A nanobody against a DUF695 domain-containing protein

The surface this nanobody covered was mostly helical, with hydrophobic side chains set among glutamates, an arginine and a lysine. It belonged to a DUF695 domain-containing protein from a Hyphomicrobiaceae bacterium. Every structure and binding outcome here was computed, not measured.

The target sequence: MSTDWTHQLVIQFDDESGTALDDVIEFEDELMELLDGVAEVEGHDTGTGTASIIILTDRPKKLWERLEPIVEEADSKGLQPVAAAFCEIEDDEYEVLWPSDFEGEFSMM

The starting nanobody, numbered sequentially and not by an antibody scheme: QVQLVESGGALVQPGGSLRLSCAASGFTLNPPYMRWYRQAPGKEREWVAGMNTFTGRKSYEDSVKGRFTISRDDARNTVYLQMNSLKPEDTAVYYCNVGLMSGYWGQGTQVTVSS

Backbone model:
Amino acid sequence: MSTDWTHQLVIQFDDESGTALDDVIEFEDELMELLDGVAEVEGHDTGTGTASIIILTDRPKKLWERLEPIVEEADSKGLQPVAAAFCEIEDDEYEVLWPSDFEGEFSMM
Amino acid sequence: QVQLVESGGALVQPGGSLRLSCAASGFTLNPPYMRWYRQAPGKEREWVAGMNTFTGRKSYEDSVKGRFTISRDDARNTVYLQMNSLKPEDTAVYYCNVGLMSGYWGQGTQVTVSS
Repeated sequence: MSTDWTHQLVIQFDDESGTALDDVIEFEDELMELLDGVAEVEGHDTGTGTASIIILTDRPKKLWERLEPIVEEADSKGLQPVAAAFCEIEDDEYEVLWPSDFEGEFSMM
Repeated sequence: QVQLVESGGALVQPGGSLRLSCAASGFTLNPPYMRWYRQAPGKEREWVAGMNTFTGRKSYEDSVKGRFTISRDDARNTVYLQMNSLKPEDTAVYYCNVGLMSGYWGQGTQVTVSS
């Protein structure tokens, strides 16, 4: 656990069926190993029809630039990513990074 | 579609060296993991070496440490395996694998180490 991170990056997946969480956790575990020493995968959160991975970082936009193709590859393999967004750690007002045509308000609920 | 093409496999004498290449096409740059596996006749495919492209960390199976080196051309989607001090037990089809989850696999390149 690091006390110096400034932001969280959230990657949200569709889980309306209620069957995607195990796959999201597997992806989370792979990201945890991949990002060791670069960012901190804090965990996941479940909402209504969604599962989200939470990553602590000082540079959420630069991290997303590296992760976007990986998340798109996860989509082609059956995970259904729907959004990526970030905020300062103690904030709750998210800025959406992806998709570029995102409509509405980002929520983990 | 993602395609991986291994090359550089050959017949070589014990103690010799080879450099394998794995060229990737069909996806964006900087896959998160790049790995080499090998499969000898009648055996299961086994992990040989890996590289985390976010951290730059490299890892090796115990029997190849000090003899094999994984590397990447930073300007290309190409990963290499430098194999030195080759032994007959290194004889196998070598495969590269890139990406997360199950990743993508190449078709393999044959390495034969024989006196």

Each mutant was compared with the working design, the best so far, and its swaps were carried forward only if it won.

The first mutant set proline 32 to glycine in CDR1 and phenylalanine 54 to isoleucine in CDR2 against the starting nanobody, and the predicted advantage went to the mutant. Glycine only grazed target Leu34 and Ile70, where proline had packed. Isoleucine kept target Leu34 and Arg66 from the ring's wider footprint, while binder Met101 gained target Glu26. Less bulk may have let the loops settle better. Both swaps were kept.

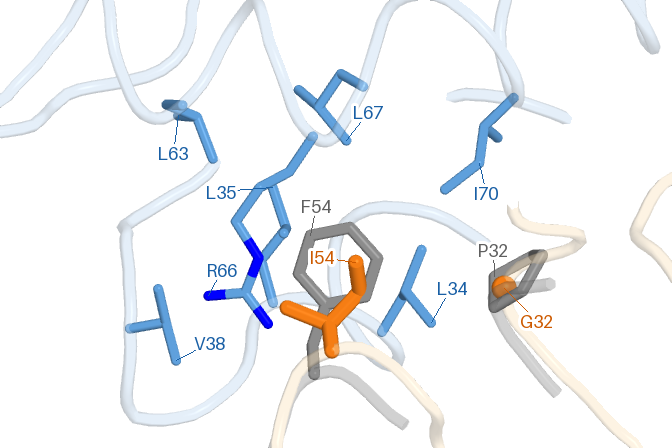
Proline 32 to glycine and phenylalanine 54 to isoleucine, old side chains gray and new orange, with target residues including Leu34, Arg66 and Ile70 in blue. In every panel, a dashed line is a polar contact in that particular model; the text goes by what most predictions agree on, which may be fewer bonds.

The binder was next altered by glycine 32 to threonine and, in CDR2, asparagine 52 to serine. Its predicted grip loosened greatly, and no reliable pose emerged. Asparagine had hydrogen-bonded to the backbone of target Leu34, which the shorter serine might not reach.

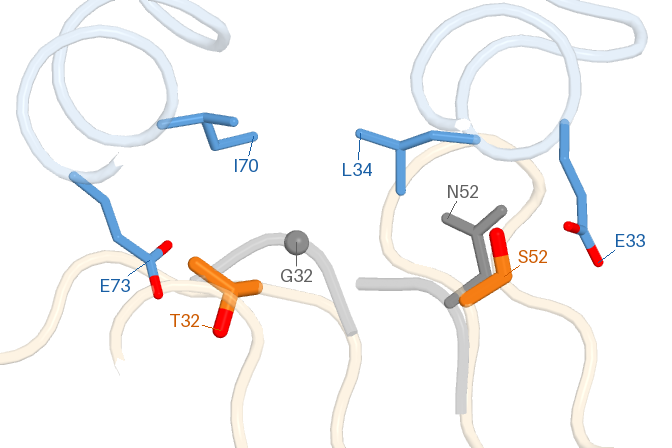
Glycine 32 to threonine and asparagine 52 to serine, overlaid on the earlier pose near target Leu34 and Ile70.

With tyrosine 33 to phenylalanine in CDR1 and threonine 53 to serine in CDR2, predicted affinity rose. The ring lost its hydrogen bond to the target backbone but still lay against target Glu33 and Leu34, so the hydroxyl seemed dispensable. Position 53 went from brushing target Arg66 to making a backbone hydrogen bond with it. Both swaps joined the working design.

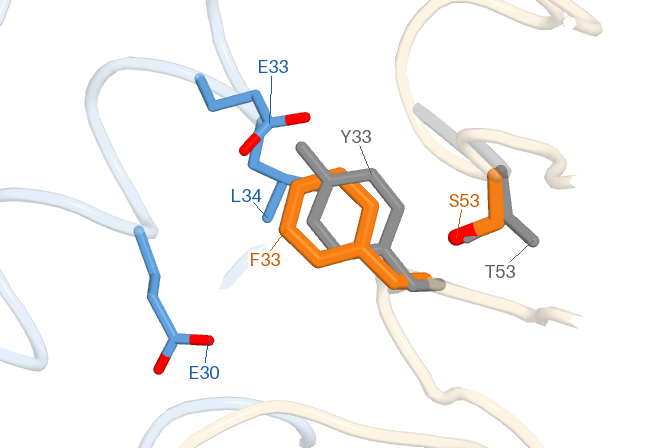
Tyrosine 33 to phenylalanine and threonine 53 to serine, with target Glu33 and Leu34.

For glycine 32 to arginine with asparagine 52 to methionine, the computed verdict was a heavy loss. The binder could not be placed with confidence. Methionine cannot replace the amide's hydrogen bond, and arginine may have crowded target Leu34 and Ile70.

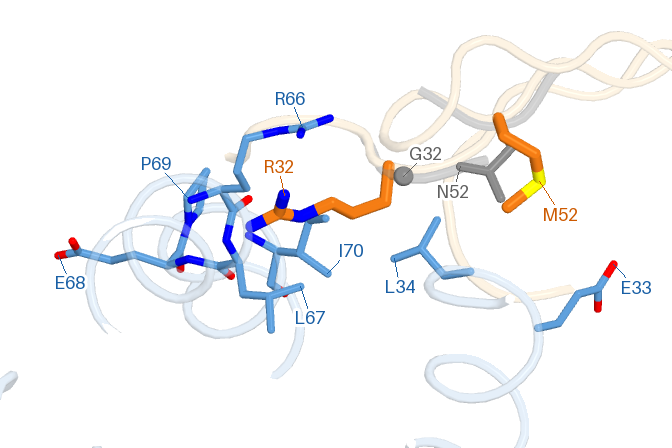
Glycine 32 to arginine and asparagine 52 to methionine, overlaid on the earlier pose near target Leu34 and Ile70.

Incorporating phenylalanine 33 to leucine and, in CDR3, leucine 100 to isoleucine reduced predicted affinity. Position 33 kept its partners, but position 100 traded target Glu30 and Ile70 for Glu73 and Ala74. New backbone hydrogen bonds appeared, while binder Tyr104 lost its bond to target Glu73, suggesting a less favorable seating of CDR3.

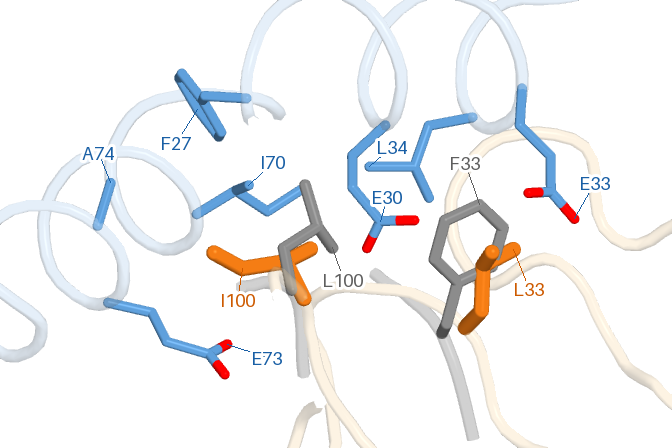
Phenylalanine 33 to leucine and leucine 100 to isoleucine, with target Phe27, Leu34 and Glu73.

Isoleucine 54 to glutamine and threonine 55 to leucine, both in CDR2, then faced the working design, which held a large predicted advantage. No dependable pose was found. A polar amide perhaps substituted poorly for isoleucine against target Leu34 and Arg66.

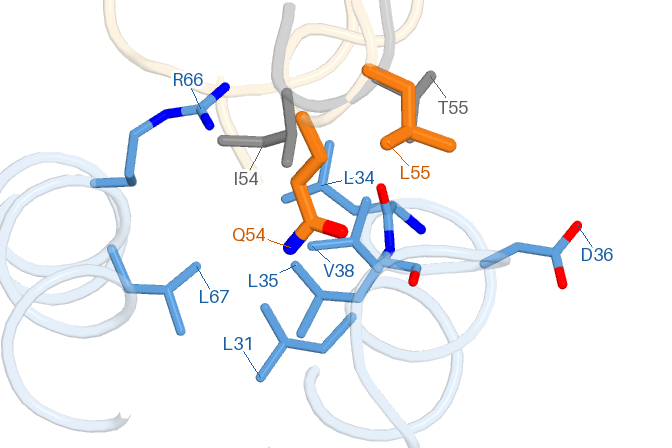
Isoleucine 54 to glutamine and threonine 55 to leucine, overlaid on the earlier pose near target Leu34, Asp36 and Arg66.

Changing phenylalanine 33 to leucine and asparagine 52 to aspartate loosened the modelled grip sharply and left the pose uncertain. Aspartate lacks asparagine's hydrogen-bond donor and would bring negative charge near target Glu33.

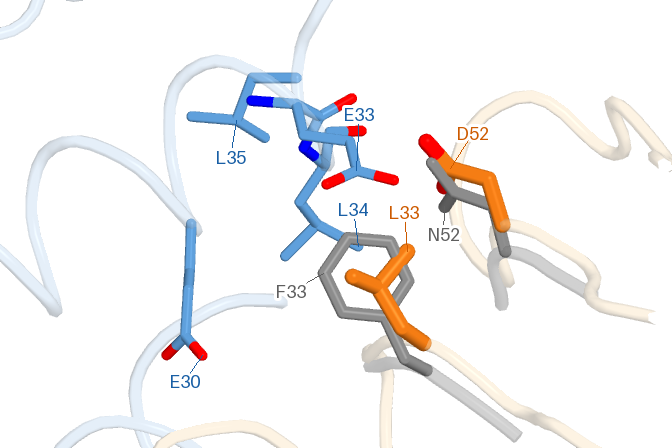
Phenylalanine 33 to leucine and asparagine 52 to aspartate, with target Glu33 and Leu34.

For leucine 100 to tyrosine with methionine 101 to tyrosine, expected affinity fell steeply, with no convincing pose. Both original CDR3 side chains had rested on target Phe27, where two rigid rings may not have fitted.

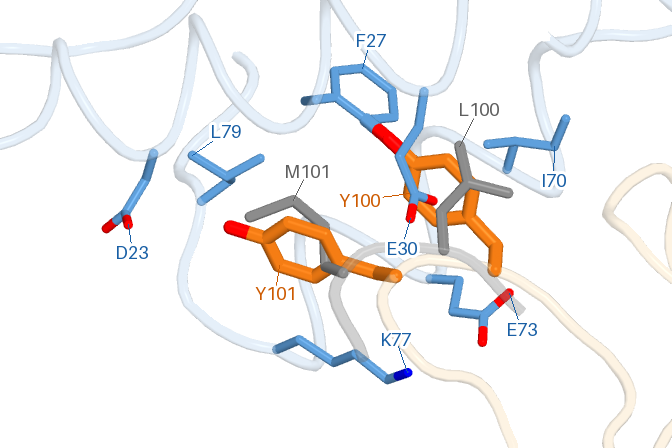
Leucine 100 and methionine 101 each to tyrosine, with target Phe27, Glu30 and Leu79.

Leucine 100 to tyrosine was then paired with tyrosine 104 to arginine, and the prediction was a large loss. The binder's placement was unresolved. Arginine removed a ring that had packed against target Glu73 and Lys77, and opposite charge to that glutamate apparently offered no rescue.

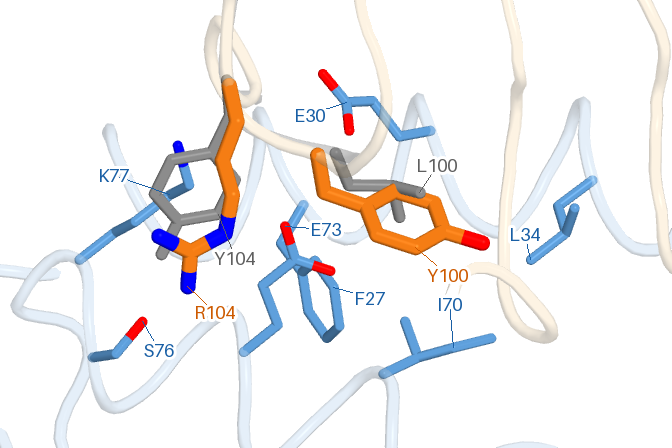
Leucine 100 to tyrosine and tyrosine 104 to arginine, with target Phe27, Glu73 and Lys77.

Introducing asparagine 30 to tryptophan in CDR1 with leucine 100 to tyrosine greatly reduced computed affinity. Position 30 let go of target Pro69. Tyrosine added contacts with target Glu73 and Ala74, but binder Met101 lost target Asp23 and Lys77, so the ring may have gained at its neighbor's expense.

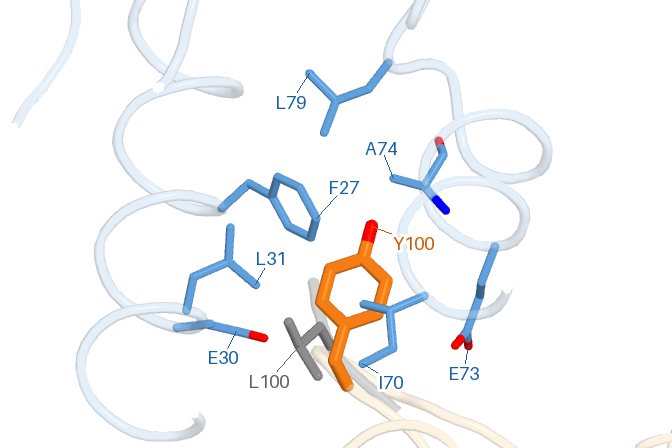
Leucine 100 to tyrosine, with target Phe27, Ile70 and Ala74.

Threonine 28 to serine and proline 31 to glutamine, both in CDR1, gave the mutant the predicted advantage over the working design. Position 28 had no stable contact before or after. Glutamine packed against target Pro69 and Ile70, whereas proline had only skimmed the latter. That perhaps outweighed losing binder Ile54's backbone bond to target Arg66 and binder Met101's contact with target Asp23. Both swaps were kept.

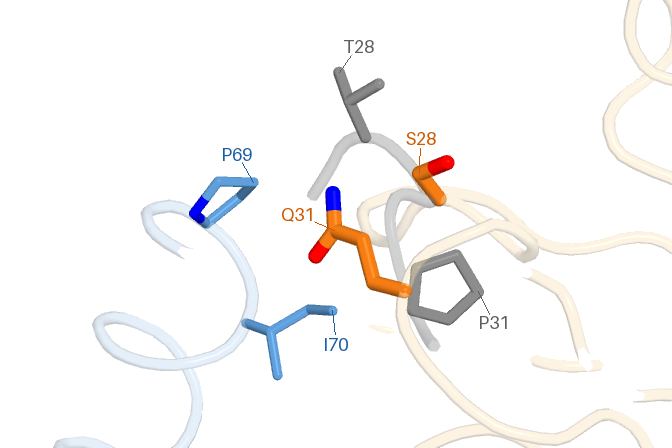
Threonine 28 to serine and proline 31 to glutamine, with target Pro69 and Ile70.

The binder then took serine 53 to glutamine and threonine 55 to serine, and its predicted grip loosened. Position 53 gained a backbone bond to target Arg66, binder Ile54 reached target Val38, and position 55 stayed peripheral. These contacts did not explain the loss.

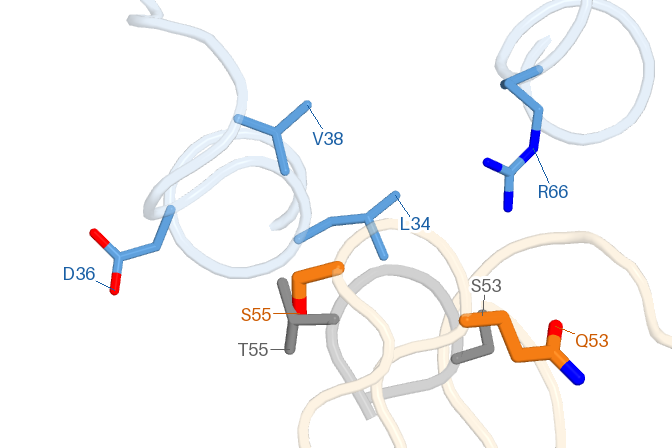
Serine 53 to glutamine and threonine 55 to serine, with target Asp36, Val38 and Arg66.

With asparagine 30 to glutamate and phenylalanine 33 to leucine, modelled affinity fell. Position 30 kept its backbone bond to target Arg66, but binder Gln31 lost target Ile70. Leucine still met target Glu33 and Leu34, perhaps less snugly than a flat ring.

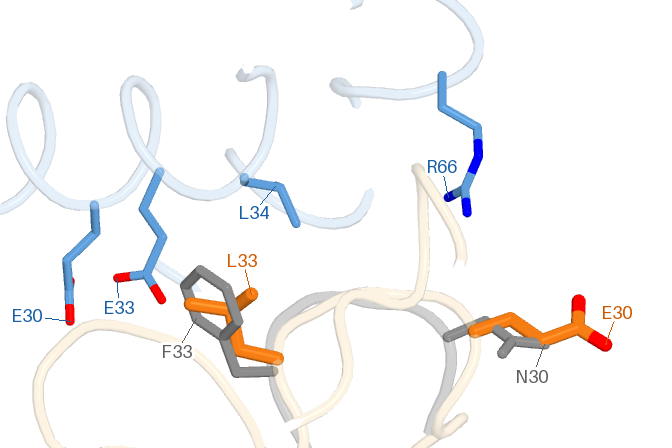
Asparagine 30 to glutamate and phenylalanine 33 to leucine, with target Glu33, Leu34 and Arg66.

On phenylalanine 33 to tyrosine with methionine 101 to leucine, the computed verdict was a large loss. Tyrosine added hydrogen bonds to the target backbone. Leucine gained target Ala74 and a backbone bond to Lys77 but gave up Glu26 and Leu79, suggesting that methionine's flexible reach mattered.

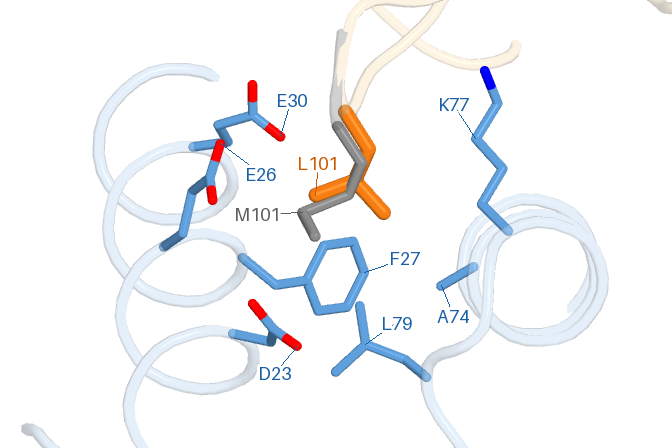
Methionine 101 to leucine, with target Glu26, Phe27 and Leu79.

Incorporating glutamine 31 to phenylalanine and glycine 32 to tryptophan cut predicted affinity severely. Position 31 lost its hold on target Pro69 and Ile70. Tryptophan covered both, plus target Leu34, possibly displacing its own loop.

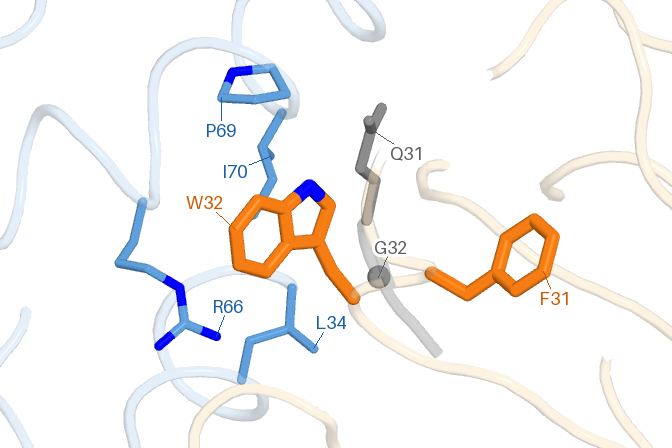
Glutamine 31 to phenylalanine and glycine 32 to tryptophan, with target Leu34, Pro69 and Ile70.

Against leucine 100 to glutamate with glycine 103 to alanine, the working design was far ahead in predicted binding. The mutant had no trustworthy pose. Glutamate would face target Glu30 with like charge, and alanine might disturb glycine's backbone bond to target Lys77.

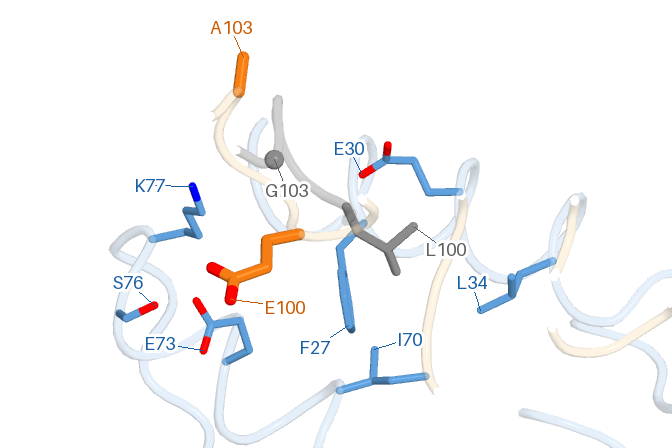
Leucine 100 to glutamate and glycine 103 to alanine, overlaid on the earlier pose near target Glu30 and Lys77.

Swapping glycine 32 to leucine and isoleucine 54 to valine left the modelled grip much looser. Leucine packed against target Leu34 and Ile70, but binder Gln31 lost the latter, and the shorter valine lost target Arg66. Filling position 32 again seemed to cost a neighbor.

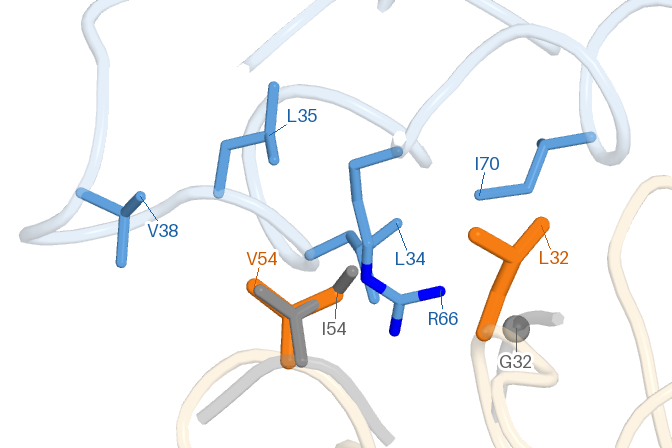
Glycine 32 to leucine and isoleucine 54 to valine, with target Leu34, Arg66 and Ile70.

For asparagine 52 to threonine with threonine 55 to tyrosine, predicted affinity plunged, and no clear pose remained. Threonine probably could not reproduce asparagine's bonds to the backbone of target Glu33 and Leu34, and tyrosine may have crowded target Asp36 and Val38.

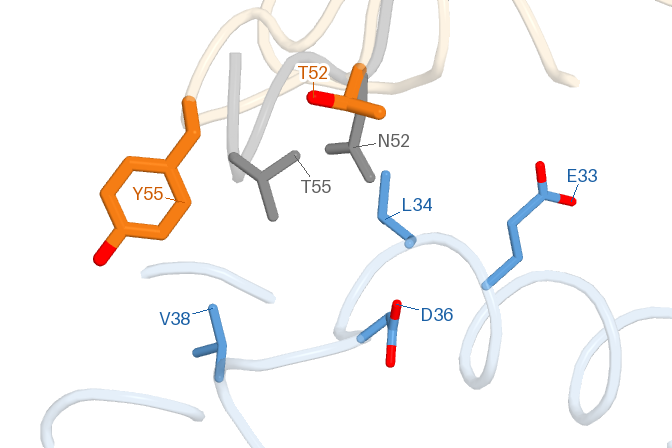
Asparagine 52 to threonine and threonine 55 to tyrosine, overlaid on the earlier pose near target Leu34, Asp36 and Val38.

The CDR1 swaps phenylalanine 27 to leucine and glycine 32 to tyrosine were computed to be a heavy loss. Position 27 lost target Glu73, binder Met101 lost its packing against target Lys77, and tyrosine made only glancing contacts in return.

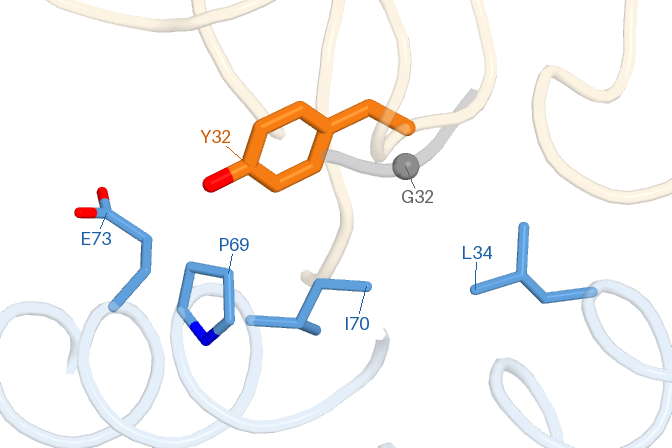
Glycine 32 to tyrosine, with target Leu34, Pro69, Ile70 and Glu73.

The best design overall was the eleventh mutant, predicted to bind far better than the start. It had accumulated Ser28, Gln31, Gly32, Phe33, Ser53 and Ile54.

Its sequence: QVQLVESGGALVQPGGSLRLSCAASGFSLNQGFMRWYRQAPGKEREWVAGMNSITGRKSYEDSVKGRFTISRDDARNTVYLQMNSLKPEDTAVYYCNVGLMSGYWGQGTQVTVSS

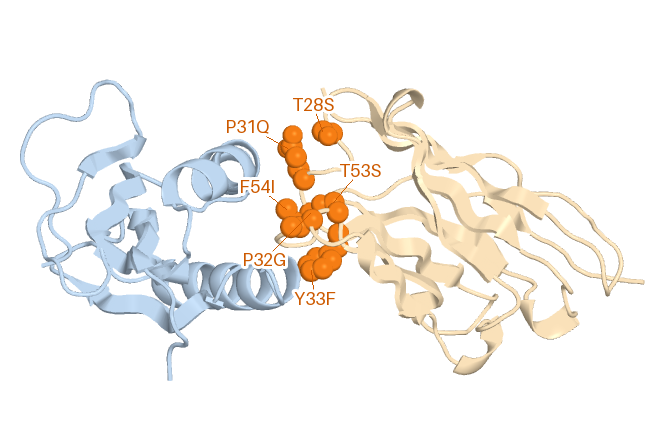
The final complex, with the target pale blue, the binder pale orange and the changed side chains as orange spheres.

Because the swaps came in pairs, preferences at single positions remained inferences. Around target Leu34, the predictions favored a binder with phenylalanine at 33, asparagine at 52 to bond to the target backbone, and isoleucine at 54, with binder Arg57 forming a salt bridge to target Asp36. Along target Arg66, Pro69 and Ile70, they favored binder Asn30 and Gln31 beside a glycine at 32. Over target Phe27, they favored the aliphatic binder pair Leu100 and Met101, while the rings of binder Phe27 and Tyr104 met target Glu73 and binder Gly103 bonded to target Lys77.

The predictions went against mutants with bulk at binder position 32, leucine at 33, a replacement for Asn52, or a ring or negative charge at 100. They also gave little reason to chase extra contacts when a neighboring residue lost its own.